User: The target is a LysR family transcriptional regulator from Periweissella cryptocerci, possibly just one domain: MKSKDICRGIYYFKEVNMDKTEHMQSFDIRLLYIFSTVAELKSVSRTAEILNLSQPTITKSIHQLEIFLNMSLFTRNKGMMLTAAGQRAYEHSQYVLKSFETFGQIRSKDI

The starting binder is a nanobody: DVQLVESGGGLVQPGGSLRLSCAASESIFRGNIMAWYRQGPGEQRELVAVILPDGKAYYADSVKGRFTISRDNAKNMVYLLMSNLRPEDTAVYYCNRLGRGPWGQGTQVTVSS

Modelled complex:
């Protein structure tokens, strides 16, 4: 177990991305916001309209998040339904987005 | 503290109307896309309507033409006018920042023949 945990850490970096610095630098919190919005609206086209972005931008953002997480977030059938992994990612994304919002609301009088 | 309160639910006959209200704190409301959701018995929560800060609105196909979402930016209020109600509209209705917490307790709408 302990030796497996160390090897697992090294293994994950090699399997996910040979350039881990470039991988981490490509992540943008907007990927989570776009993903969660698509999950709520169940529509790429509606998300594009509401966020004032192009549909290719939405699709590319979803793909980038899928690469980052190494998982498929939506099923391939109609309706943009979340996979089981997508549902877990959605739940975690809500936590991250809430924490990010809290960070952005720090004011000098609160310190 | 952050507060979001839904109200205006009740029992109505098919074909009736109700107006739901959502009072939100400024931190929840200001500049945010707001939405109404509903959750029927044994069902997953579903999006009903969305309203942007400038007042542009979007609706689920199941309610389009029957429901109207609106907002009052001065009062931090969101409304849902429901017309021509059907039994399948029976649900707890929630107001929210497009799926982002916090969630209120909701307001029950029951359409019964």

How does it sit?

Expert: All structures and binding outcomes here come from computational prediction, not measurement. With each chain numbered sequentially, the nanobody lies against target helices. Its CDR2 residues L52 and Y58 rest on target I50, framework Y37 hydrogen-bonds to target E40, and CDR3's R97 forms a salt bridge with target E101. This design is the reference until another outranks it.

User: The first round is Y58->E/G99->N. Binder Y58 lies against target R46, E49 and I50, while G99 in CDR3 grazes target E40, Y90 and Q94. What happens?

Expert: Predicted affinity falls sharply, and no reliable pose emerges. This round cannot apportion blame between the two substitutions.

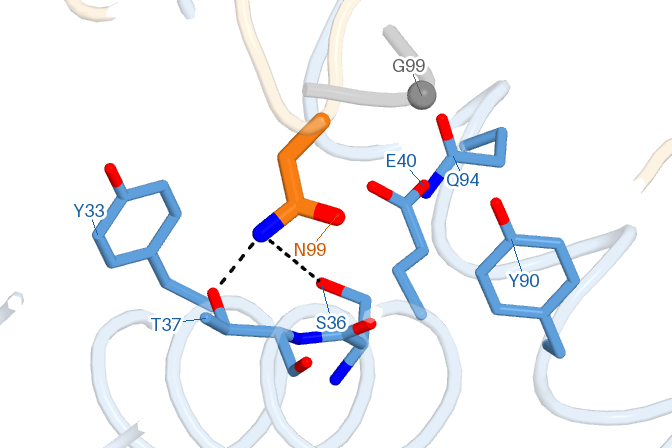
G99->N near target E40, Y90 and Q94, with the old side chain gray, the new one orange and target residues blue. Throughout, dashed lines are the polar contacts of just the one model drawn; only those that persist from model to model count as bonds in the text.

User: And G99->N alone, beside those same three target residues?

Expert: It ranks worse, again without a dependable pose. Asparagine may crowd a spot that suits glycine. The pair fell further, suggesting that Y58->E does its own harm.

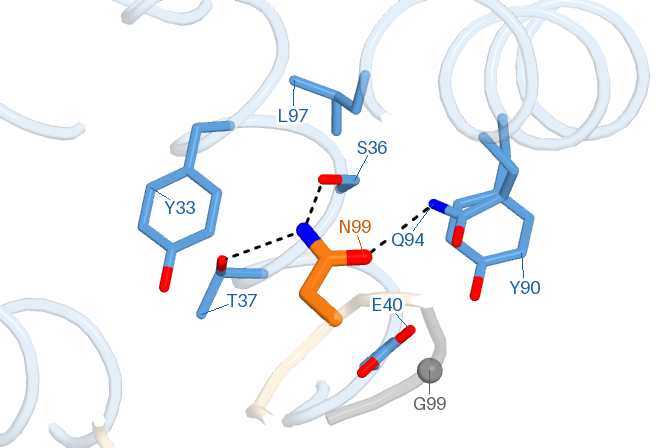
G99->N with target E40, Y90 and Q94.

User: What about I33->P in CDR1? The isoleucine brushes target Y33, I50 and L51.

Expert: Predicted affinity holds about steady, so the reference stays. Proline lightly touches target Y33 and I50, and such marginal contacts probably contribute little either way.

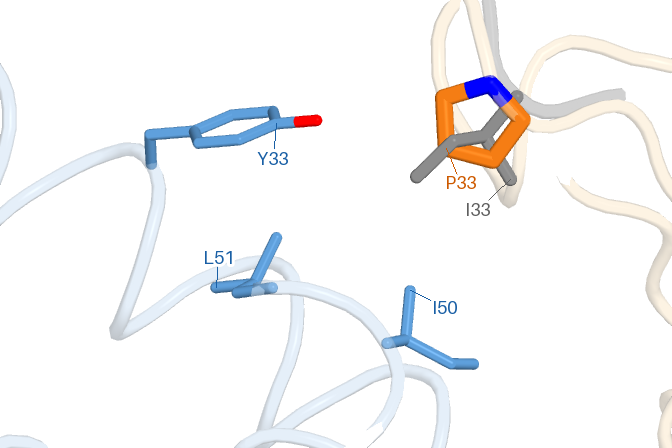
I33->P with target Y33, I50 and L51.

User: Does G99->K suit the spot by target E40, Y90 and Q94?

Expert: It ranks far worse, with no trustworthy placement. Lysine could in principle pair with target E40, but its bulk seems to matter more.

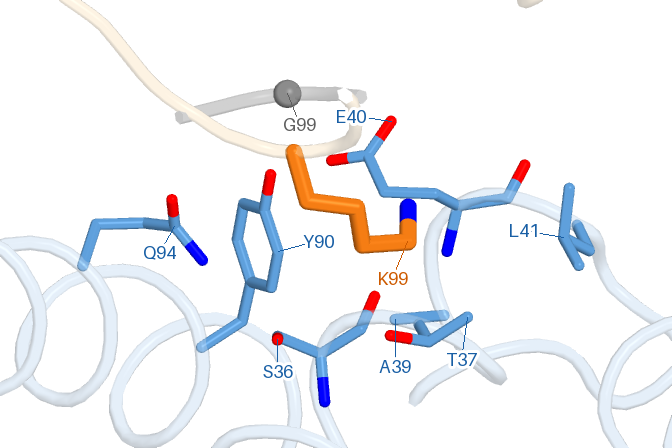
G99->K laid onto the earlier design's pose, near target E40, L41 and Q94.

User: How does G99->H fare in that place?

Expert: Predicted affinity falls steeply, and the pose is uncertain. A rigid ring may not fit where glycine approaches the helices.

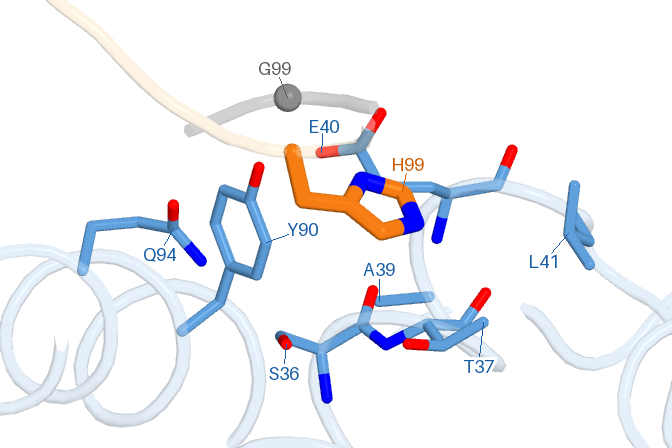
G99->H overlaid on the earlier design's pose, beside target T37, E40 and Y90.

User: Y58->K replaces the ring lying on target R46, E49 and I50. What follows?

Expert: The design ranks worse and has no convincing pose. Neither charge tried here has helped, which suggests that this patch favors tyrosine's broad surface.

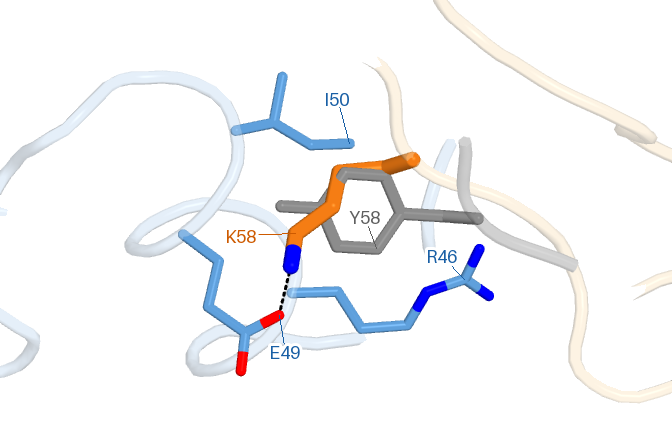
Y58->K with target R46, E49 and I50.

User: What of G99->M, again at the glycine skimming target E40, Y90 and Q94?

Expert: Predicted affinity falls a long way, leaving the placement unresolved. Polar, charged, aromatic and hydrophobic replacements all lose, so the position probably needs glycine's small size or backbone freedom.

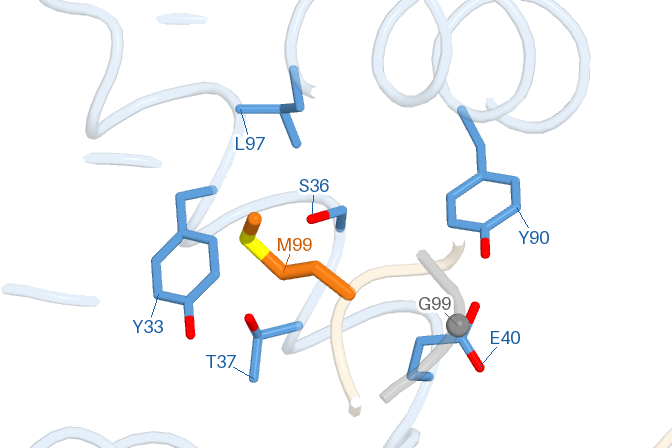
G99->M set onto the earlier design's pose, near target S36, E40 and Y90.

User: L52->A shortens a binder side chain that rests on target I50. How does it do?

Expert: Predicted affinity rises greatly, and this becomes the reference. Alanine still meets target I50. Binder S27 now reaches target Q105, binder V50 meets target L41, and binder D54 hydrogen-bonds to target N52. The smaller residue plausibly lets the surfaces settle closer.

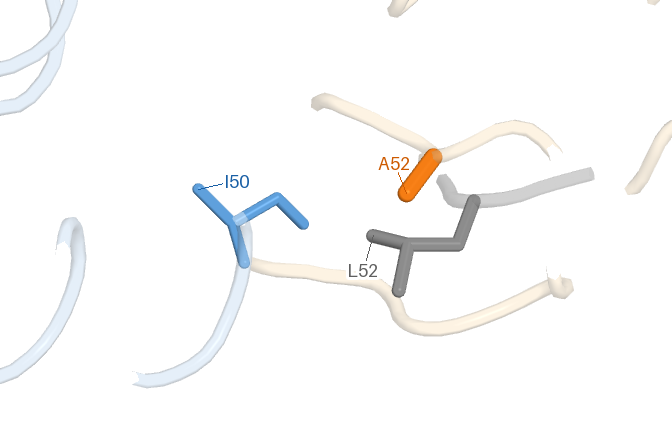
L52->A beside target I50.

User: Next is P102->Q in CDR3, where proline only just reaches target K98.

Expert: It ranks far worse. Glutamine leans on target K98, but the hydrogen bonds from binder Y37 to target E40 and from binder L98's backbone to target Q94 vanish. Binder R100 also leaves Q94. Proline probably holds the loop in shape.

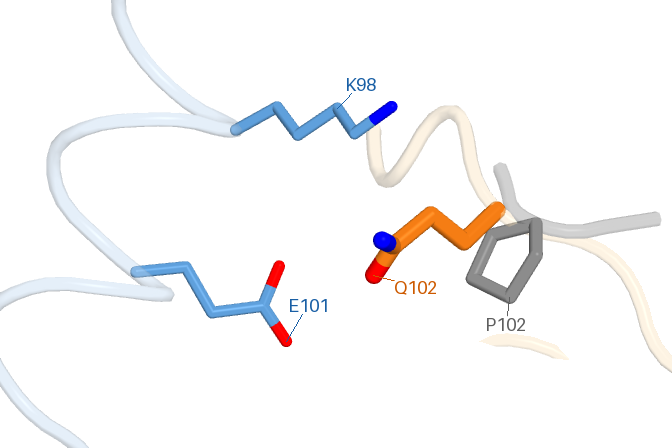
P102->Q with target K98 and E101.

User: And L98->I? This binder leucine sits against target T37 and E40, and its backbone hydrogen-bonds to target Q94.

Expert: Predicted affinity falls. Isoleucine contacts target E40 and L41, giving up T37 and the Q94 bond. Branching nearer the backbone may fit this loop arrangement poorly.

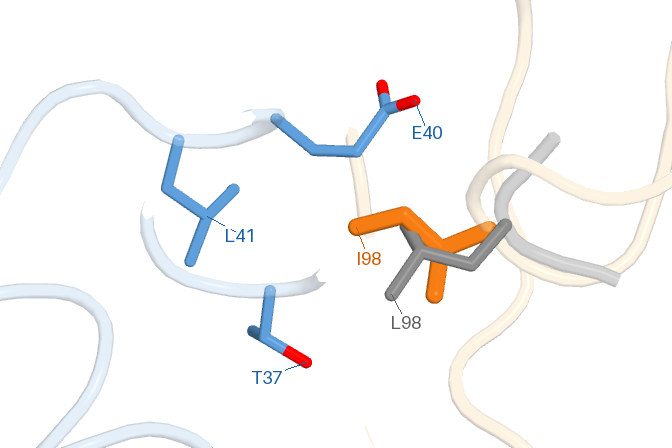
L98->I with target T37, E40 and L41.

User: Binder R100 lies along target Q94, L97 and E101, forming a salt bridge with the last. What does R100->M do?

Expert: The variant ranks worse. Methionine merely grazes target Q94, and although binder V50 gains target I50, binder L98 loses target T37 and Q94, and binder S27 loses target Q105. The salt bridge may steady this pose.

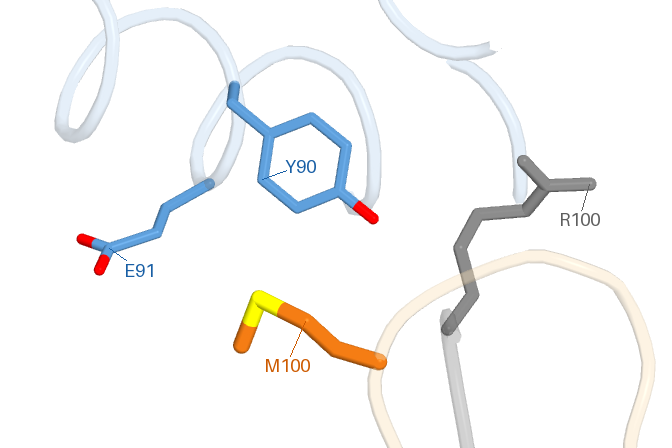
R100->M, with the old binder laid onto the new pose, near target Y90 and E91.

User: How about L98->Y, replacing the leucine that touches target T37, E40 and Q94?

Expert: Predicted affinity falls heavily, with no credible pose. The ring is probably too large for the space against this helix.

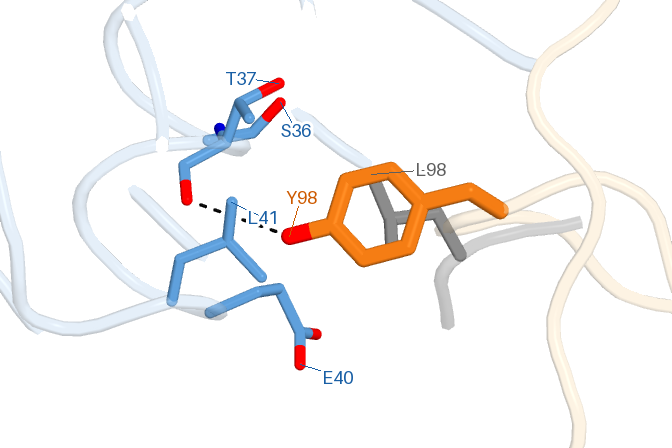
L98->Y with target S36, T37, E40 and L41.

User: What comes of A52->V, where alanine meets target I50?

Expert: It ranks worse. Valine keeps that contact, but binder S27, I33 and V50 lose target Q105, I50 and L41, respectively. Alanine beats both valine and leucine, consistent with extra bulk holding the surfaces apart.

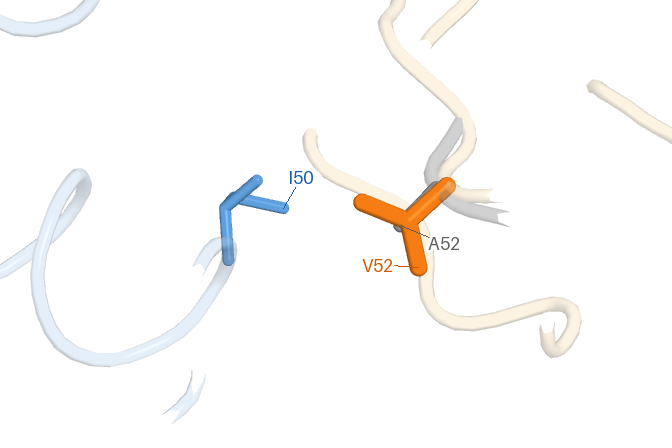
A52->V beside target I50.

User: R100->G removes the side chain touching target Q94, L97 and E101. The result?

Expert: Predicted affinity falls. Glycine makes no lasting target contact, binder Y37 loses its bond to target E40, and binder L98 trades target T37 for L41. The loop seems to lose a support.

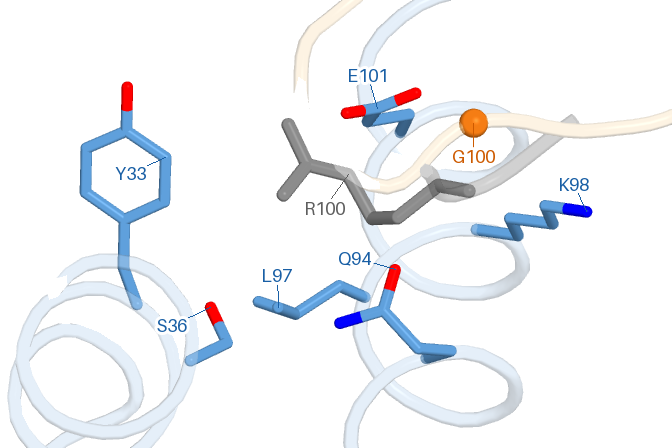
R100->G with target Q94, L97 and E101.

User: Binder I33 now rests on target I50. What does I33->Y bring?

Expert: A far worse ranking. The tyrosine contacts target Y33, I50 and L51 and hydrogen-bonds to I50's backbone, yet all three contacts gained with L52->A disappear. Its bulk may undo the closer fit.

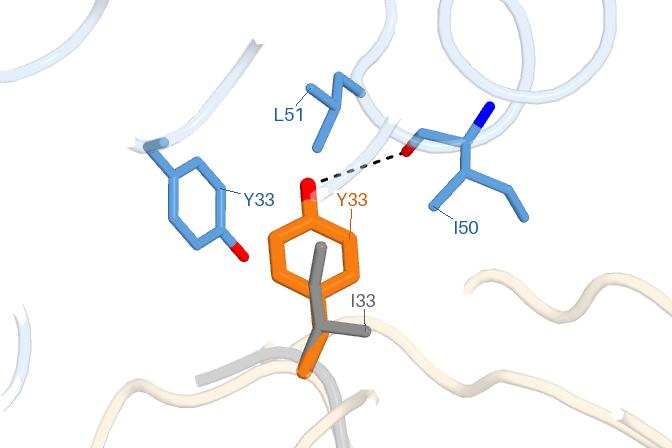
I33->Y with target Y33, I50 and L51.

User: And R100->I, at the arginine spanning target Q94, L97 and E101?

Expert: Predicted affinity falls. Isoleucine touches only target L97, and the backbone bond to target Q94 passes from binder L98 to G99. All three replacements forfeit the salt bridge, which apparently matters in this reference.

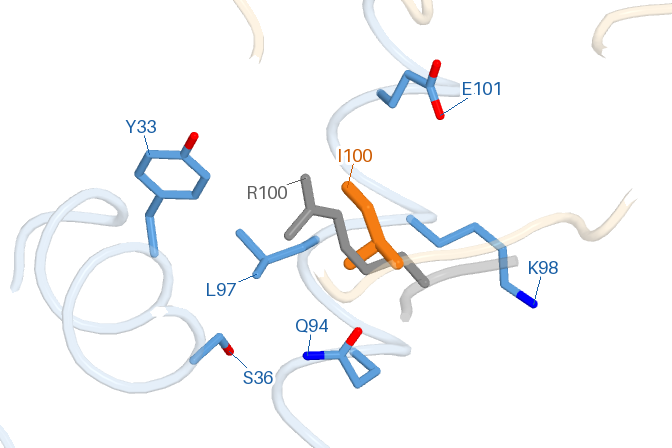
R100->I with target Q94, L97 and E101.

User: What does I33->P do with A52 present and the isoleucine resting on target I50?

Expert: Predicted affinity rises, making this the reference. Proline keeps target I50, binder V50 joins it there, binder L98 gains target L41, and binder R100 moves to target Y33. Binder S27, D54 and K56 lose their links to target Q105, N52 and E49. The substitution was neutral alongside L52, so compact proline may help only once position 52 is small.

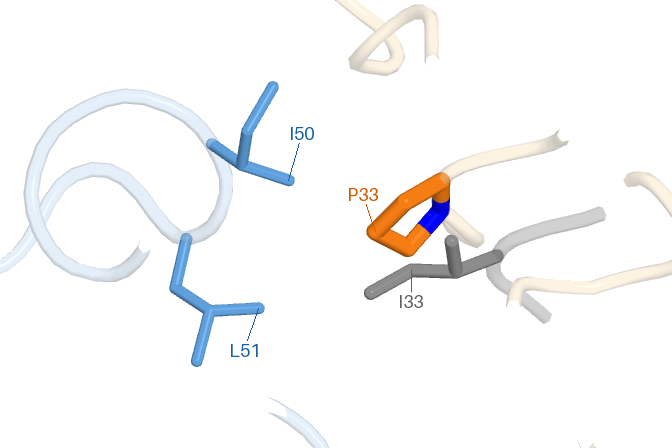
I33->P with target I50 and L51.

User: Now take L98->I/R100->M. Here binder L98 contacts target E40 and L41, and binder R100 lies on target Y33.

Expert: The pair ranks better and is carried forward. The pose shifts, putting binder I98 on target T37 and L41, and binder M100 on target Y33 and L97. Binder D1 gains a salt bridge to target K109, binder S27 hydrogen-bonds to target Q105, and binder Y37 settles against target E40.

Each substitution lost alone on the previous reference. Arginine now has no salt bridge to surrender, which may make hydrophobic methionine a better match, but the pairing and the influence of binder P33 cannot be separated.

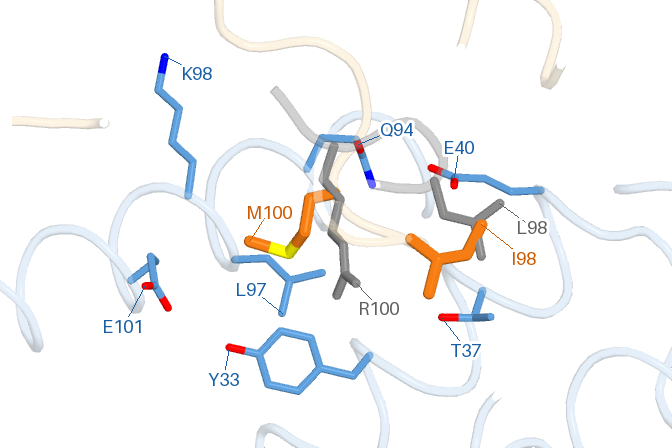
L98->I/R100->M with target Y33, T37, E40 and L97.

User: Which design is best overall, and what does this target want?

Expert: The best carries I33->P/L52->A/L98->I/R100->M: DVQLVESGGGLVQPGGSLRLSCAASESIFRGNPMAWYRQGPGEQRELVAVIAPDGKAYYADSVKGRFTISRDNAKNMVYLLMSNLRPEDTAVYYCNRIGMGPWGQGTQVTVSS

It ranks far better than the start, with a confidently predicted interface.

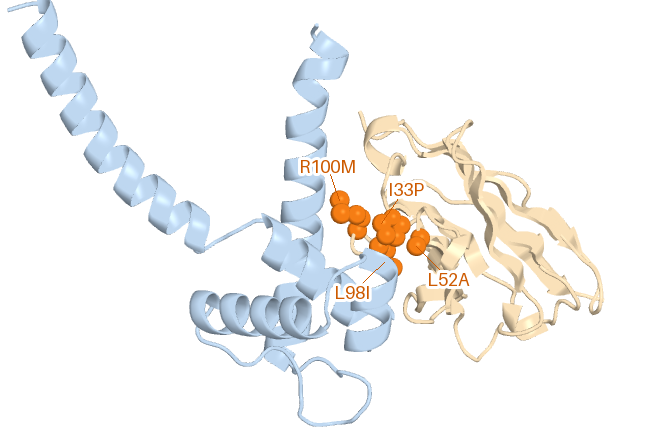
The whole final complex, with the target pale blue, the binder pale orange and side chains that differ from the start as orange spheres.

The predictions favor compact side chains around target I50, namely binder P33 and A52, with V50 alongside and aromatic Y58 covering target R46, E49 and I50. Binder L47, V50 and I98 give target L41 hydrophobic cover, and binder M100 meets target Y33 and L97, though I98 and M100 are supported only together and with P33 present.

Polar anchors complete the interface. Binder Y37 hydrogen-bonds to target E40, the backbones of binder G99 and G101 bond to target E40 and Q94, and binder R97 and D1 pair with target E101 and K109.

On the binder, the predictions favor keeping G99 and P102, and avoiding a charge at 58, an aromatic ring at 33 or 98, and anything bulkier than alanine at 52.